Reading a Designed Helical Binder Against an ESAT-6-like Protein

The target is an ESAT-6-like protein from Mycobacteriaceae, one of a family of small helical proteins. The binder is a 94-residue miniprotein. Every structure and every outcome below was computed, not measured, so nobody yet knows whether any of these designs binds.

Target sequence: MSAPIHQNFPALHSSLDSMDGLGRALQTKVDELRSELNIWAGFWRGTAHDQAMTWSQNVTNQAEHSVQASVNYTATARQAVADMEAQEHTNAGIWT
Starting design: MNEEEEKKVIKFLEKAVENFKNFSEEEKKKAMKEVFEEFNYYAKEYTPIFGDKKKKIPKRKKYQKFFEAFLDFLIAFVKLDIEEMKEEEEEEEQ

Computed backbone of the complex, before any changes:
Amino acid sequence: MSAPIHQNFPALHSSLDSMDGLGRALQTKVDELRSELNIWAGFWRGTAHDQAMTWSQNVTNQAEHSVQASVNYTATARQAVADMEAQEHTNAGIWT
Amino acid sequence: MNEEEEKKVIKFLEKAVENFKNFSEEEKKKAMKEVFEEFNYYAKEYTPIFGDKKKKIPKRKKYQKFFEAFLDFLIAFVKLDIEEMKEEEEEEEQ
Repeated sequence: MSAPIHQNFPALHSSLDSMDGLGRALQTKVDELRSELNIWAGFWRGTAHDQAMTWSQNVTNQAEHSVQASVNYTATARQAVADMEAQEHTNAGIWT
Repeated sequence: MNEEEEKKVIKFLEKAVENFKNFSEEEKKKAMKEVFEEFNYYAKEYTPIFGDKKKKIPKRKKYQKFFEAFLDFLIAFVKLDIEEMKEEEEEEEQ
């Protein structure tokens, strides 16, 4: 039942590295989408444009929020894994 | 990895794009909320220390690839609108 018996720290780190890579790929796409929206807004100077721009801006904000939440879960998990790994080394080392 | 599953996903996306033209703003918002909710659910549930189920990363990567494809679709949609506005502006300058 204790953490020392079944924590596979190399596998946990590998999984978190993979999640970080996916999170960075998603953030890159959100950044590209926002860049395109900025170009679009530069063309738009009147009040005649329709719901498409508002919809796209709202969707991009939601996408960034979701990607940031995923990145935050990964970062928090990585810190927790690092803390558990440090605690395991302390527990295993009676004099260290 | 499964060719038949990949083919089904591609065909589904093609059909979704065709239907997207005819969605109302509320239908578009609902569909996108469902995509975001599914992604957020798996992002939390498959994170090694937060989820109740210690599921393999490949399942999360599959759902994340869906989200990536969705973002690519949004990028293409915005670029198309930009191109149409550039064409309209050029016609007015003539």

How does the starting design sit? It lays two helices along the target. On binder helix 2, Met32 packs on target Trp55 and Val59, Phe39 lies by Ser66 and Ser70, and Asn40 hydrogen-bonds to Ser66. On binder helix 3, Phe67 meets target Leu26, Asp72 forms a salt bridge with Lys29, and Val78 and Ile82 pack around Trp40. The surface is thus largely greasy, with polar and charged spots among the nonpolar ones. Each candidate below is compared with the current lead, which at first is this design.

1. What happens with E25M, A43D and K86Q together? On helix 2, Glu25 only grazes target Gln51 and Trp55, while Ala43 packs on Ser70. On helix 3, Lys86 lies against Phe43. Prediction: the trio is expected to be damaging, and the current lead stays. The model gives no reliable placement for the new side chains, so contacts cannot explain the result. One possibility is that Asp43 brings a charge to a spot that held a small nonpolar side chain.

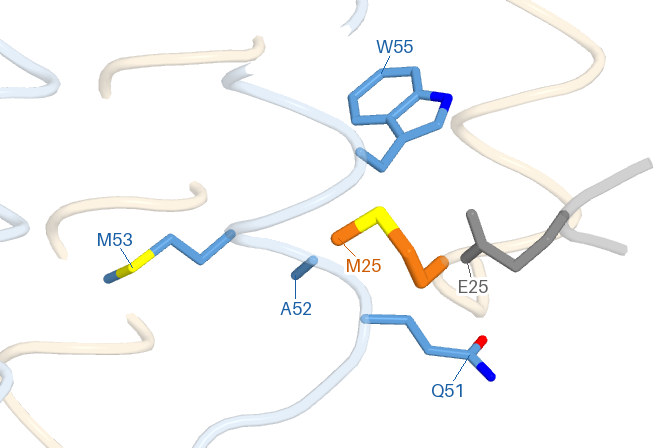
E25M laid onto the earlier design's pose, with the old side chain gray, the new one orange, and target residues Gln51, Ala52, Met53 and Trp55 blue. Here and below, any dashes link polar atoms that lie close in one sampled model; the text goes by what most predictions agree on, which may be fewer bonds.

2. What do N40I, T47E and K56S do? Asn40 hydrogen-bonds to target Ser66, Thr47 grazes Tyr73 and Ala77 from the same helix, and Lys56, in the loop before helix 3, has no steady contact. Prediction: strongly advantageous, so all three substitutions are carried into the new lead. The binder shifts. Ile40 now packs on Asn58, Val59 and Gln62, while Glu47 hydrogen-bonds to Gln62, His65 and Ser66 and packs on Ala69. Ser56 still touches nothing steadily. A likely reason is that a nonpolar side chain suits Val59 and an acidic one suits the polar group around His65, though the three changes came together.

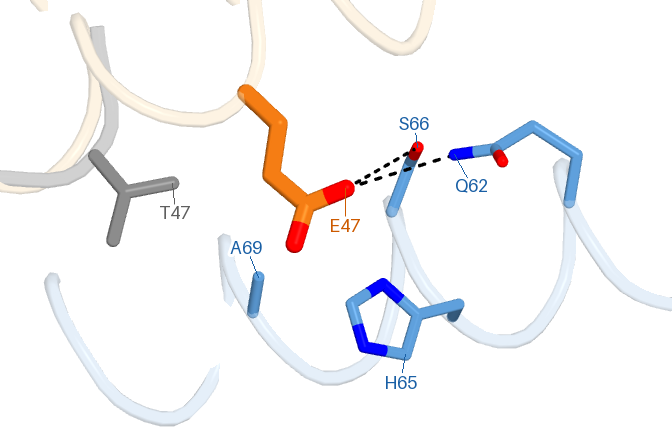
T47E, with the old binder laid onto the new pose, near target Gln62, His65, Ser66 and Ala69.

3. Can helix 3 take L74P alongside K86I? Leu74 packs on target Leu33, and Lys86 on Phe43. Prediction: the pair is modelled as severely damaging, and the lead is kept. Pro74 only brushes Leu33, while Ile86 still packs on Phe43. Elsewhere, Phe50 loses Tyr73 and Ile40 loses Gln62. Proline fits poorly inside a helix, which probably accounts for much of the harm.

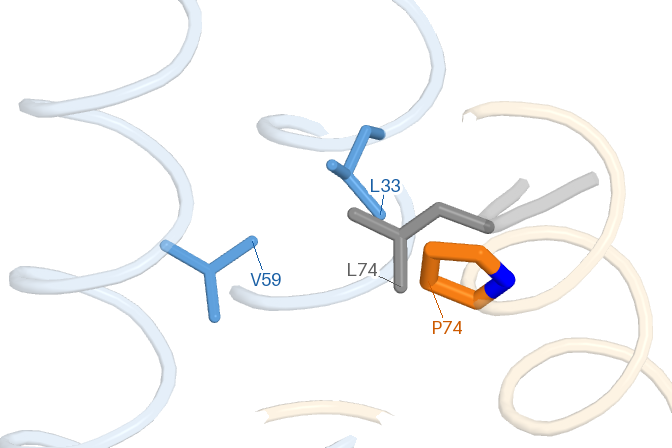
L74P near target Leu33 and Val59.

4. How does the lead respond to F39L, G51F and E68I? Phe39 packs on target Val59 and Ala63, and Gly51, at the end of helix 2, barely meets Tyr73. Glu68, on helix 3, packs on Leu26 and Lys29 and forms a salt bridge with that lysine. Prediction: strongly damaging; nothing is carried forward. Leu39 keeps no steady contact. Phe51 gains His65 and Ala69, and Ile68 still packs on Leu26 and Lys29 but gives up the salt bridge. The smaller side chain at 39 may leave a gap, though the trio cannot be separated.

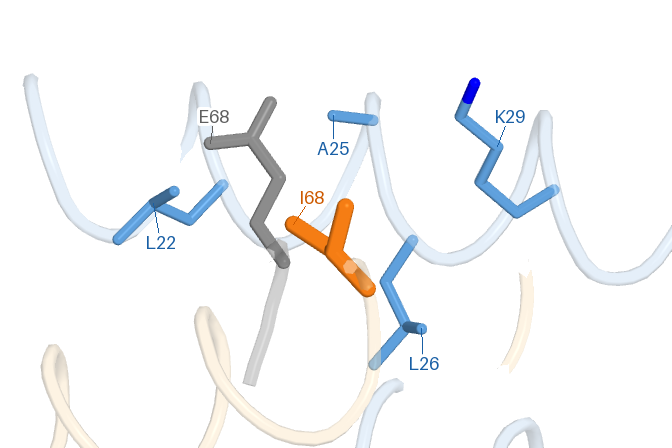
E68I near target Leu22, Ala25, Leu26 and Lys29.

5. What if A43V is joined by K65H? In the shifted pose Ala43 packs on target Gln62, and Lys65, on helix 3, just reaches Leu22. Prediction: a large loss, clearly damaging, and the lead stands. Yet Val43 still packs on Gln62, and His65 packs more firmly on Leu22. Nearby, Lys44 loses Gln62, Glu47 loses Ala69, and Gln64 loses its hydrogen bond to the backbone of Met19. The contacts at the two changed positions do not explain the drop.

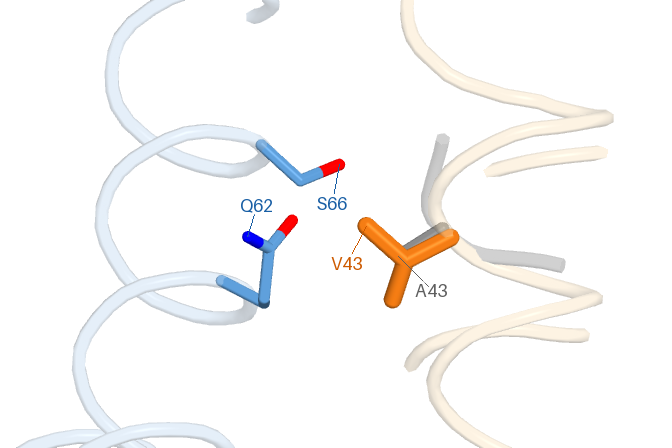
A43V near target Gln62 and Ser66.

6. Consider R60A, K61S and I75T, all on helix 3. Arg60 lightly touches target Met19 and Ala77, Lys61 packs on Ser15 and Met19, and Ile75 packs on Lys29, Glu32 and Leu33. How does the trio fare? Prediction: it is expected to be highly damaging, so the lead remains. The pose shifts; Ala60 touches nothing steadily, Ser61 only grazes Leu22, and Thr75 keeps Glu32 alone. Threonine is more polar than isoleucine, a probable handicap beside Leu33.

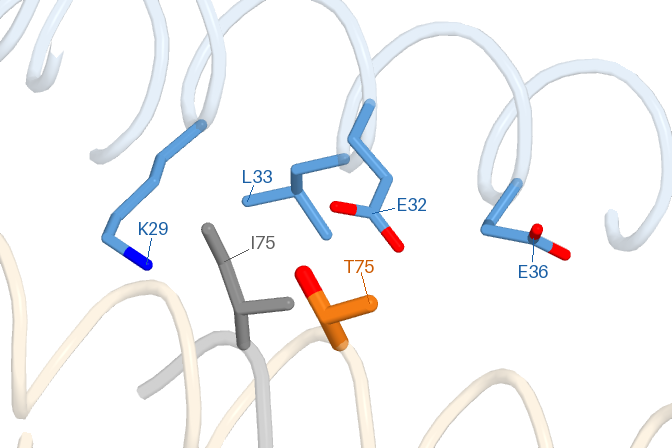
I75T near target Lys29, Glu32, Leu33 and Glu36.

7. What follows from E47Y with V78A? Glu47 hydrogen-bonds to target Gln62, His65 and Ser66 and packs on Ala69. Val78, on helix 3, packs on Glu36, Leu37 and Trp40. Prediction: strongly damaging, with the lead unchanged. No trustworthy placement comes with this result, so the new contacts are unknown. Tyrosine lacks glutamate's charge and alanine is smaller than valine; either could contribute.

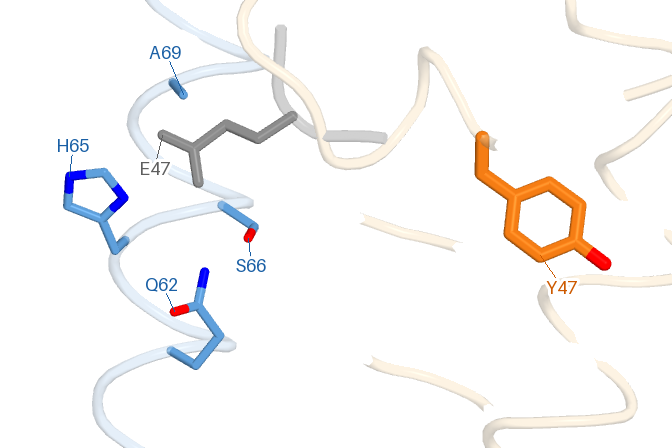
E47Y laid onto the earlier design's pose, near target Gln62, His65, Ser66 and Ala69.

8. And if position 78 becomes polar, in V78Q with E89A? Val78 packs on target Glu36, Leu37 and Trp40; Glu89, near the end of helix 3, packs on Phe43. Prediction: this candidate, too, is computed to be severely damaging, and the lead holds. Gln78 touches the same three residues, whereas Ala89 touches none. Ile82 also loses Phe43. Probably the polar amide sits badly beside Leu37 and Trp40, so keeping the same neighbors is not enough.

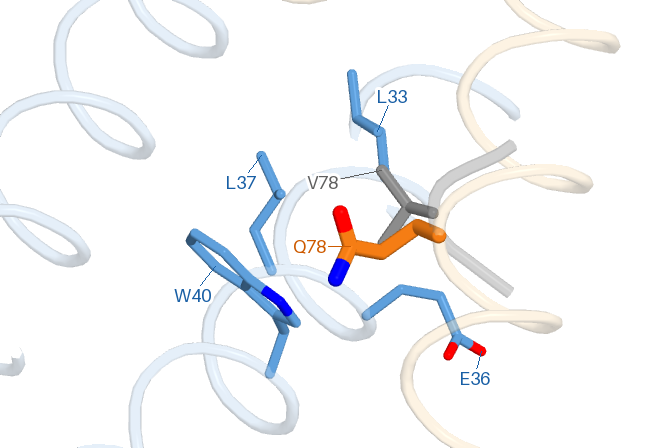
V78Q near target Leu33, Glu36, Leu37 and Trp40.

9. What is the effect of M32F and E68L? Met32, on helix 2, packs on target Trp40. Glu68, on helix 3, packs on Leu26 and Lys29 and holds a salt bridge to Lys29. Prediction: advantageous, by a plain margin, and both substitutions join the current lead. Phe32 still packs on Trp40. Leu68 loses the salt bridge but now packs on Ala25 as well as Leu26 and Lys29. A nonpolar side chain plausibly suits Ala25 and Leu26, although the pair was not split.

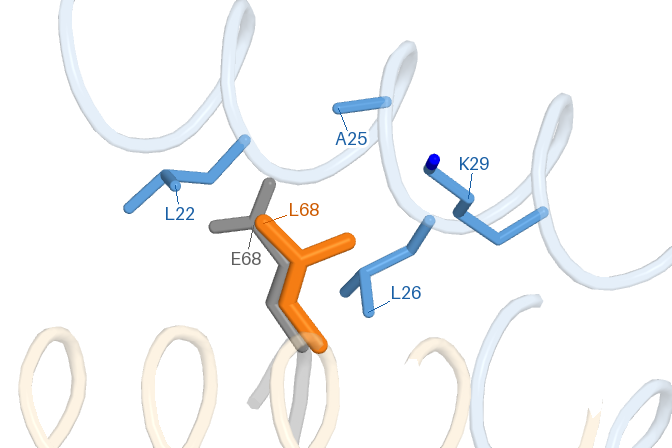
E68L near target Leu22, Ala25, Leu26 and Lys29.

10. Would K44A, L74F and M85L alter the new lead's standing? Lys44, on helix 2, packs on target Gln62. On helix 3, Leu74 packs on Leu33, and Met85 on Phe43 and Trp44. Prediction: strongly damaging, and the lead is retained. Ala44 loses its contact and Leu85 keeps only Phe43. Phe74 keeps Leu33 and adds Ser56 and Val59, but Glu25 and Lys29 both lose Trp44, and Phe36 loses Leu37. The larger ring at 74 may crowd its surroundings.

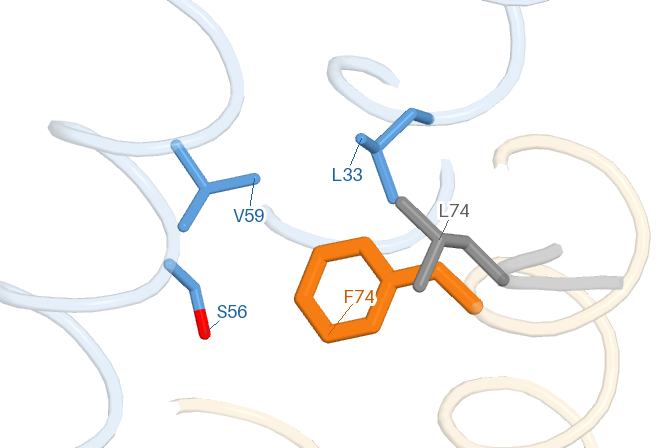
L74F near target Leu33, Ser56 and Val59.

11. How much rests on the ring at position 36? Take F36M with E93K. Phe36, on helix 2, packs on target Leu37, Trp40, Trp55 and Val59, while Glu93, near the binder's tail, touches nothing steadily. Prediction: the pair is expected to be greatly damaging; the lead stays. Met36 keeps Trp55 and Val59 but loses Leu37 and Trp40, and Lys93 makes no steady contact. Methionine has no aromatic ring to offer the tryptophans, which may matter here.

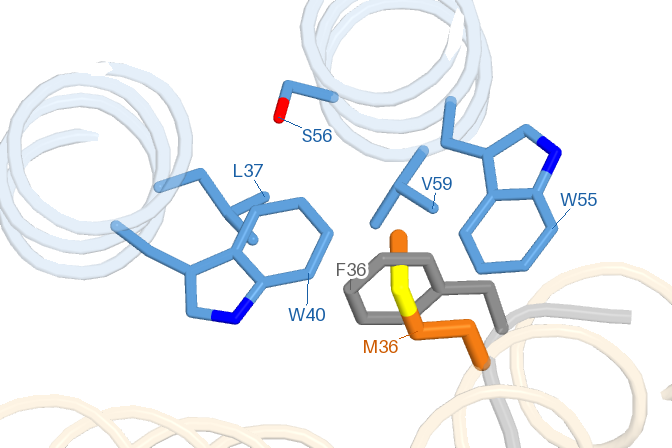
F36M near target Leu37, Trp40, Trp55, Ser56 and Val59.

12. What about E25K, F39M and F67I? Glu25 packs on target Trp44, Phe39 on Val59 and Ala63, and Phe67, on helix 3, on Leu26 and Ser66. Prediction: strongly damaging, leaving the lead in place. Lys25 and Met39 have no steady contacts, and Ile67 keeps only Leu26. Phe36 also loses Leu37. Losing two aromatic rings probably hurts, but their shares cannot be told apart.

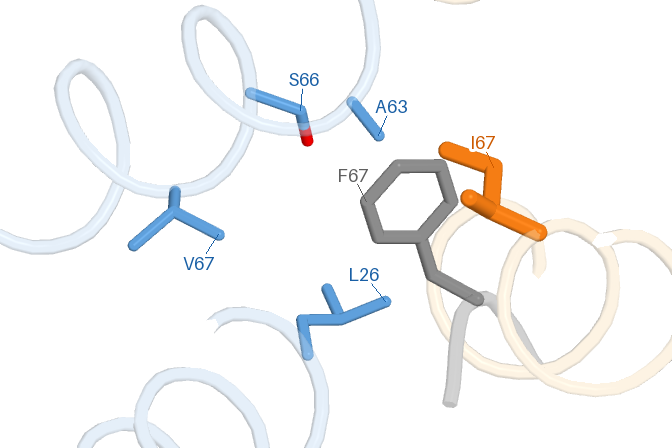
F67I near target Leu26, Ala63, Ser66 and Val67.

13. Does position 36 accept a ring with a hydroxyl? The candidate is E25R, F36Y and K65Q. Glu25 packs on target Trp44; Phe36 on Leu37, Trp40, Trp55 and Val59; Lys65 on Leu22. Prediction: a severe loss, hence damaging, and the lead continues. Arg25 and Gln65 keep their contacts, but Tyr36 barely meets Val59. Ile40 loses both Asn58 and Val59. The hydroxyl makes tyrosine more polar than phenylalanine, a plausible problem in this greasy patch.

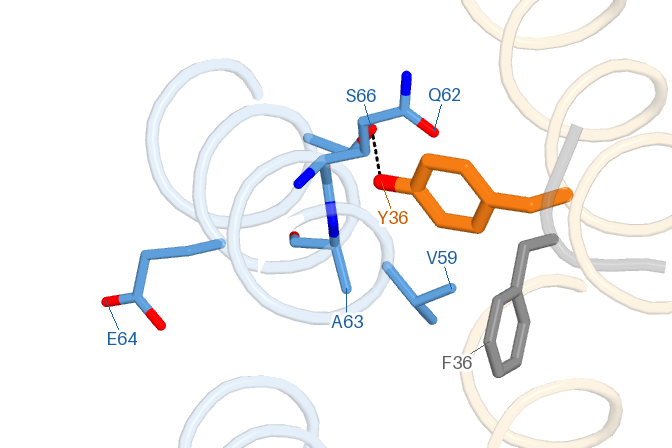
F36Y, with the old binder laid onto the new pose, near target Val59, Gln62, Ala63, Glu64 and Ser66.

14. What do three shorter side chains do, in E47D, F50L and E89D? Glu47 hydrogen-bonds to target His65 and Ser66 and packs on Ala69. Phe50, also on helix 2, packs on Ser70 and Tyr73, and Glu89 on Phe43. Prediction: damaging, plainly though not drastically, so the lead stays. Asp47 keeps only the hydrogen bond to His65, Leu50 has no steady contact, and Asp89 just grazes Phe43. Reduced size is the likely common thread.

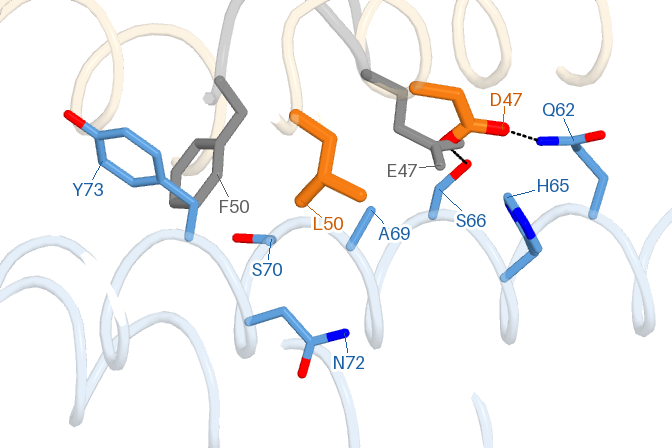
E47D and F50L near target Gln62, His65, Ser66, Ala69, Ser70, Asn72 and Tyr73.

15. What becomes of the lead with F36M, E47A and F67L? Phe36 packs on target Leu37, Trp40, Trp55 and Val59; Glu47 hydrogen-bonds to His65 and Ser66 and packs on Ala69; Phe67 packs on Leu26 and Ser66. Prediction: strongly damaging, and none of it is kept. Met36 again holds only Trp55 and Val59, Ala47 touches nothing steadily, and Leu67 trades Ser66 for Ala63. Alanine cannot replace glutamate's polar contacts, one likely part of the loss.

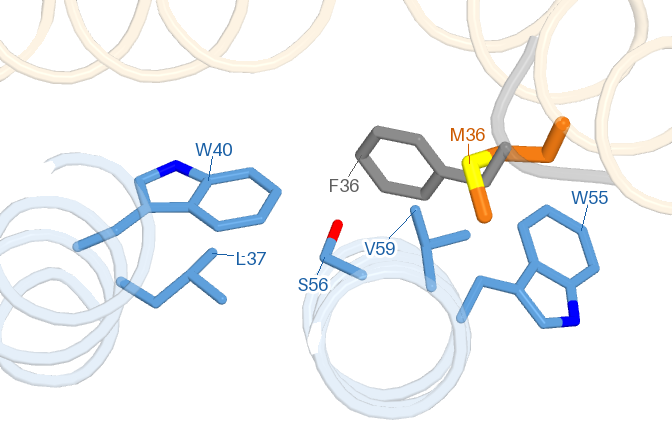
F36M near target Leu37, Trp40, Trp55, Ser56 and Val59.

16. Can the edge near Tyr73 take G51A, R60P and K65N? Gly51 barely touches target Tyr73, Arg60 lightly touches Met19 and Ala77, and Lys65 packs on Leu22. Prediction: damaging, by a plain margin; the lead survives. Ala51 has no steady contact, Pro60 packs on Tyr73, and Asn65 stays on Leu22. Lys61 even gains a hydrogen bond to Ser18. These contacts do not account for the decline.

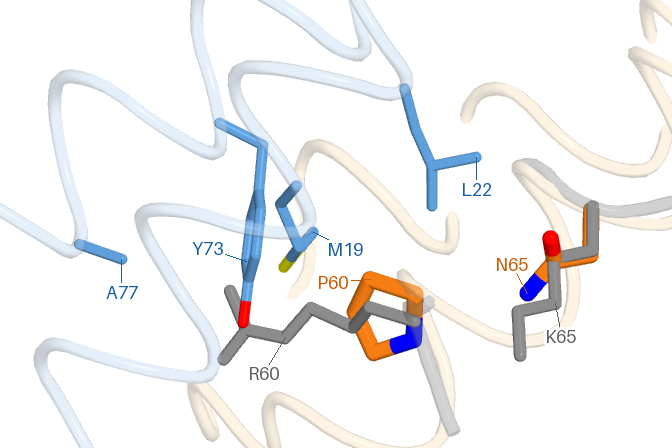
R60P and K65N near target Met19, Leu22, Tyr73 and Ala77.

17. Finally, what do Y63Q, L71M and I82W bring to helix 3? Tyr63 has no steady contact, Leu71 packs on target Lys29 and Val30, and Ile82 packs on Glu36, Ile39 and Trp40. Prediction: strongly damaging, so the lead is unchanged. Gln63 still touches nothing steadily. Met71 adds Leu33 and Ala63, and Trp82 adds Phe43 and a hydrogen bond to Glu36. Meanwhile Glu25 and Lys29 lose Trp44, and Phe36 loses Leu37. Perhaps the much larger Trp82 disturbs the fit.

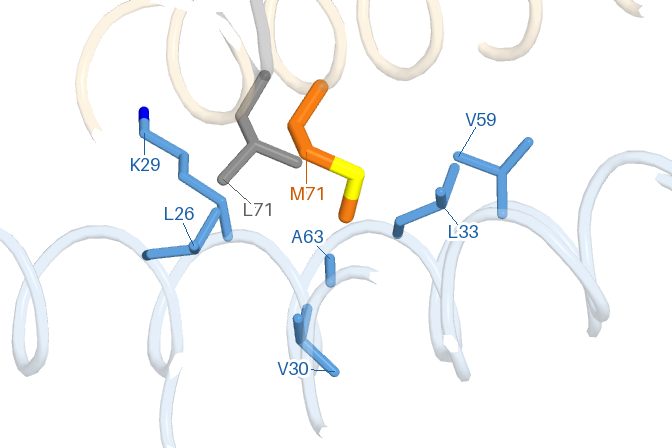
L71M near target Leu26, Lys29, Val30, Leu33, Val59 and Ala63.

The overall best is therefore the lead set by candidate 9: the starting design plus M32F, N40I, T47E, K56S and E68L. It is predicted to be far better than the start.

Final design: MNEEEEKKVIKFLEKAVENFKNFSEEEKKKAFKEVFEEFIYYAKEYEPIFGDKKKSIPKRKKYQKFFLAFLDFLIAFVKLDIEEMKEEEEEEEQ

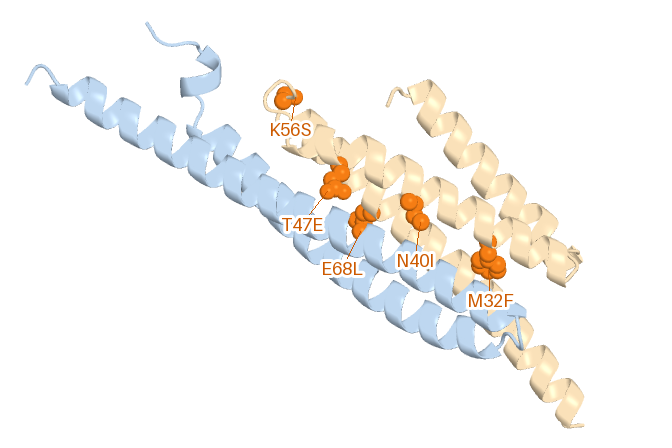
The whole final complex, target pale blue and binder pale orange, with the side chains that differ from the start as orange spheres.

What, then, does this target want from a binder? The predictions favor a nonpolar core with selected polar contacts. On helix 2, they favor phenylalanine at 36, against target Leu37, Trp40, Trp55 and Val59: methionine and tyrosine both appear only in losing candidates. Phenylalanine at 39 looks similarly useful, since leucine and methionine each lose its contacts with Val59 and Ala63. Isoleucine at 40 suits Val59, and glutamate at 47 suits His65 and Ser66; candidates with tyrosine, aspartate or alanine at 47 all fare worse.

On helix 3, the predictions favor valine at 78 beside Leu37 and Trp40, over alanine or glutamine, and isoleucine at 75 over threonine. Leucine at 74 does better than proline or phenylalanine. Leucine at 68 belongs to an advantageous pair, while isoleucine there appeared in a damaging trio, so the benefit of a nonpolar residue at 68 remains tentative.

What is best avoided? Polar replacements in the greasy stretch, smaller side chains where a phenylalanine fills space, and proline within helix 3 all look risky. Extra contacts alone are no guarantee either, as L74F and I82W suggest. Because every candidate changed at least two positions, these are leanings for single residues, not proofs, and only experiment can show whether the final design binds.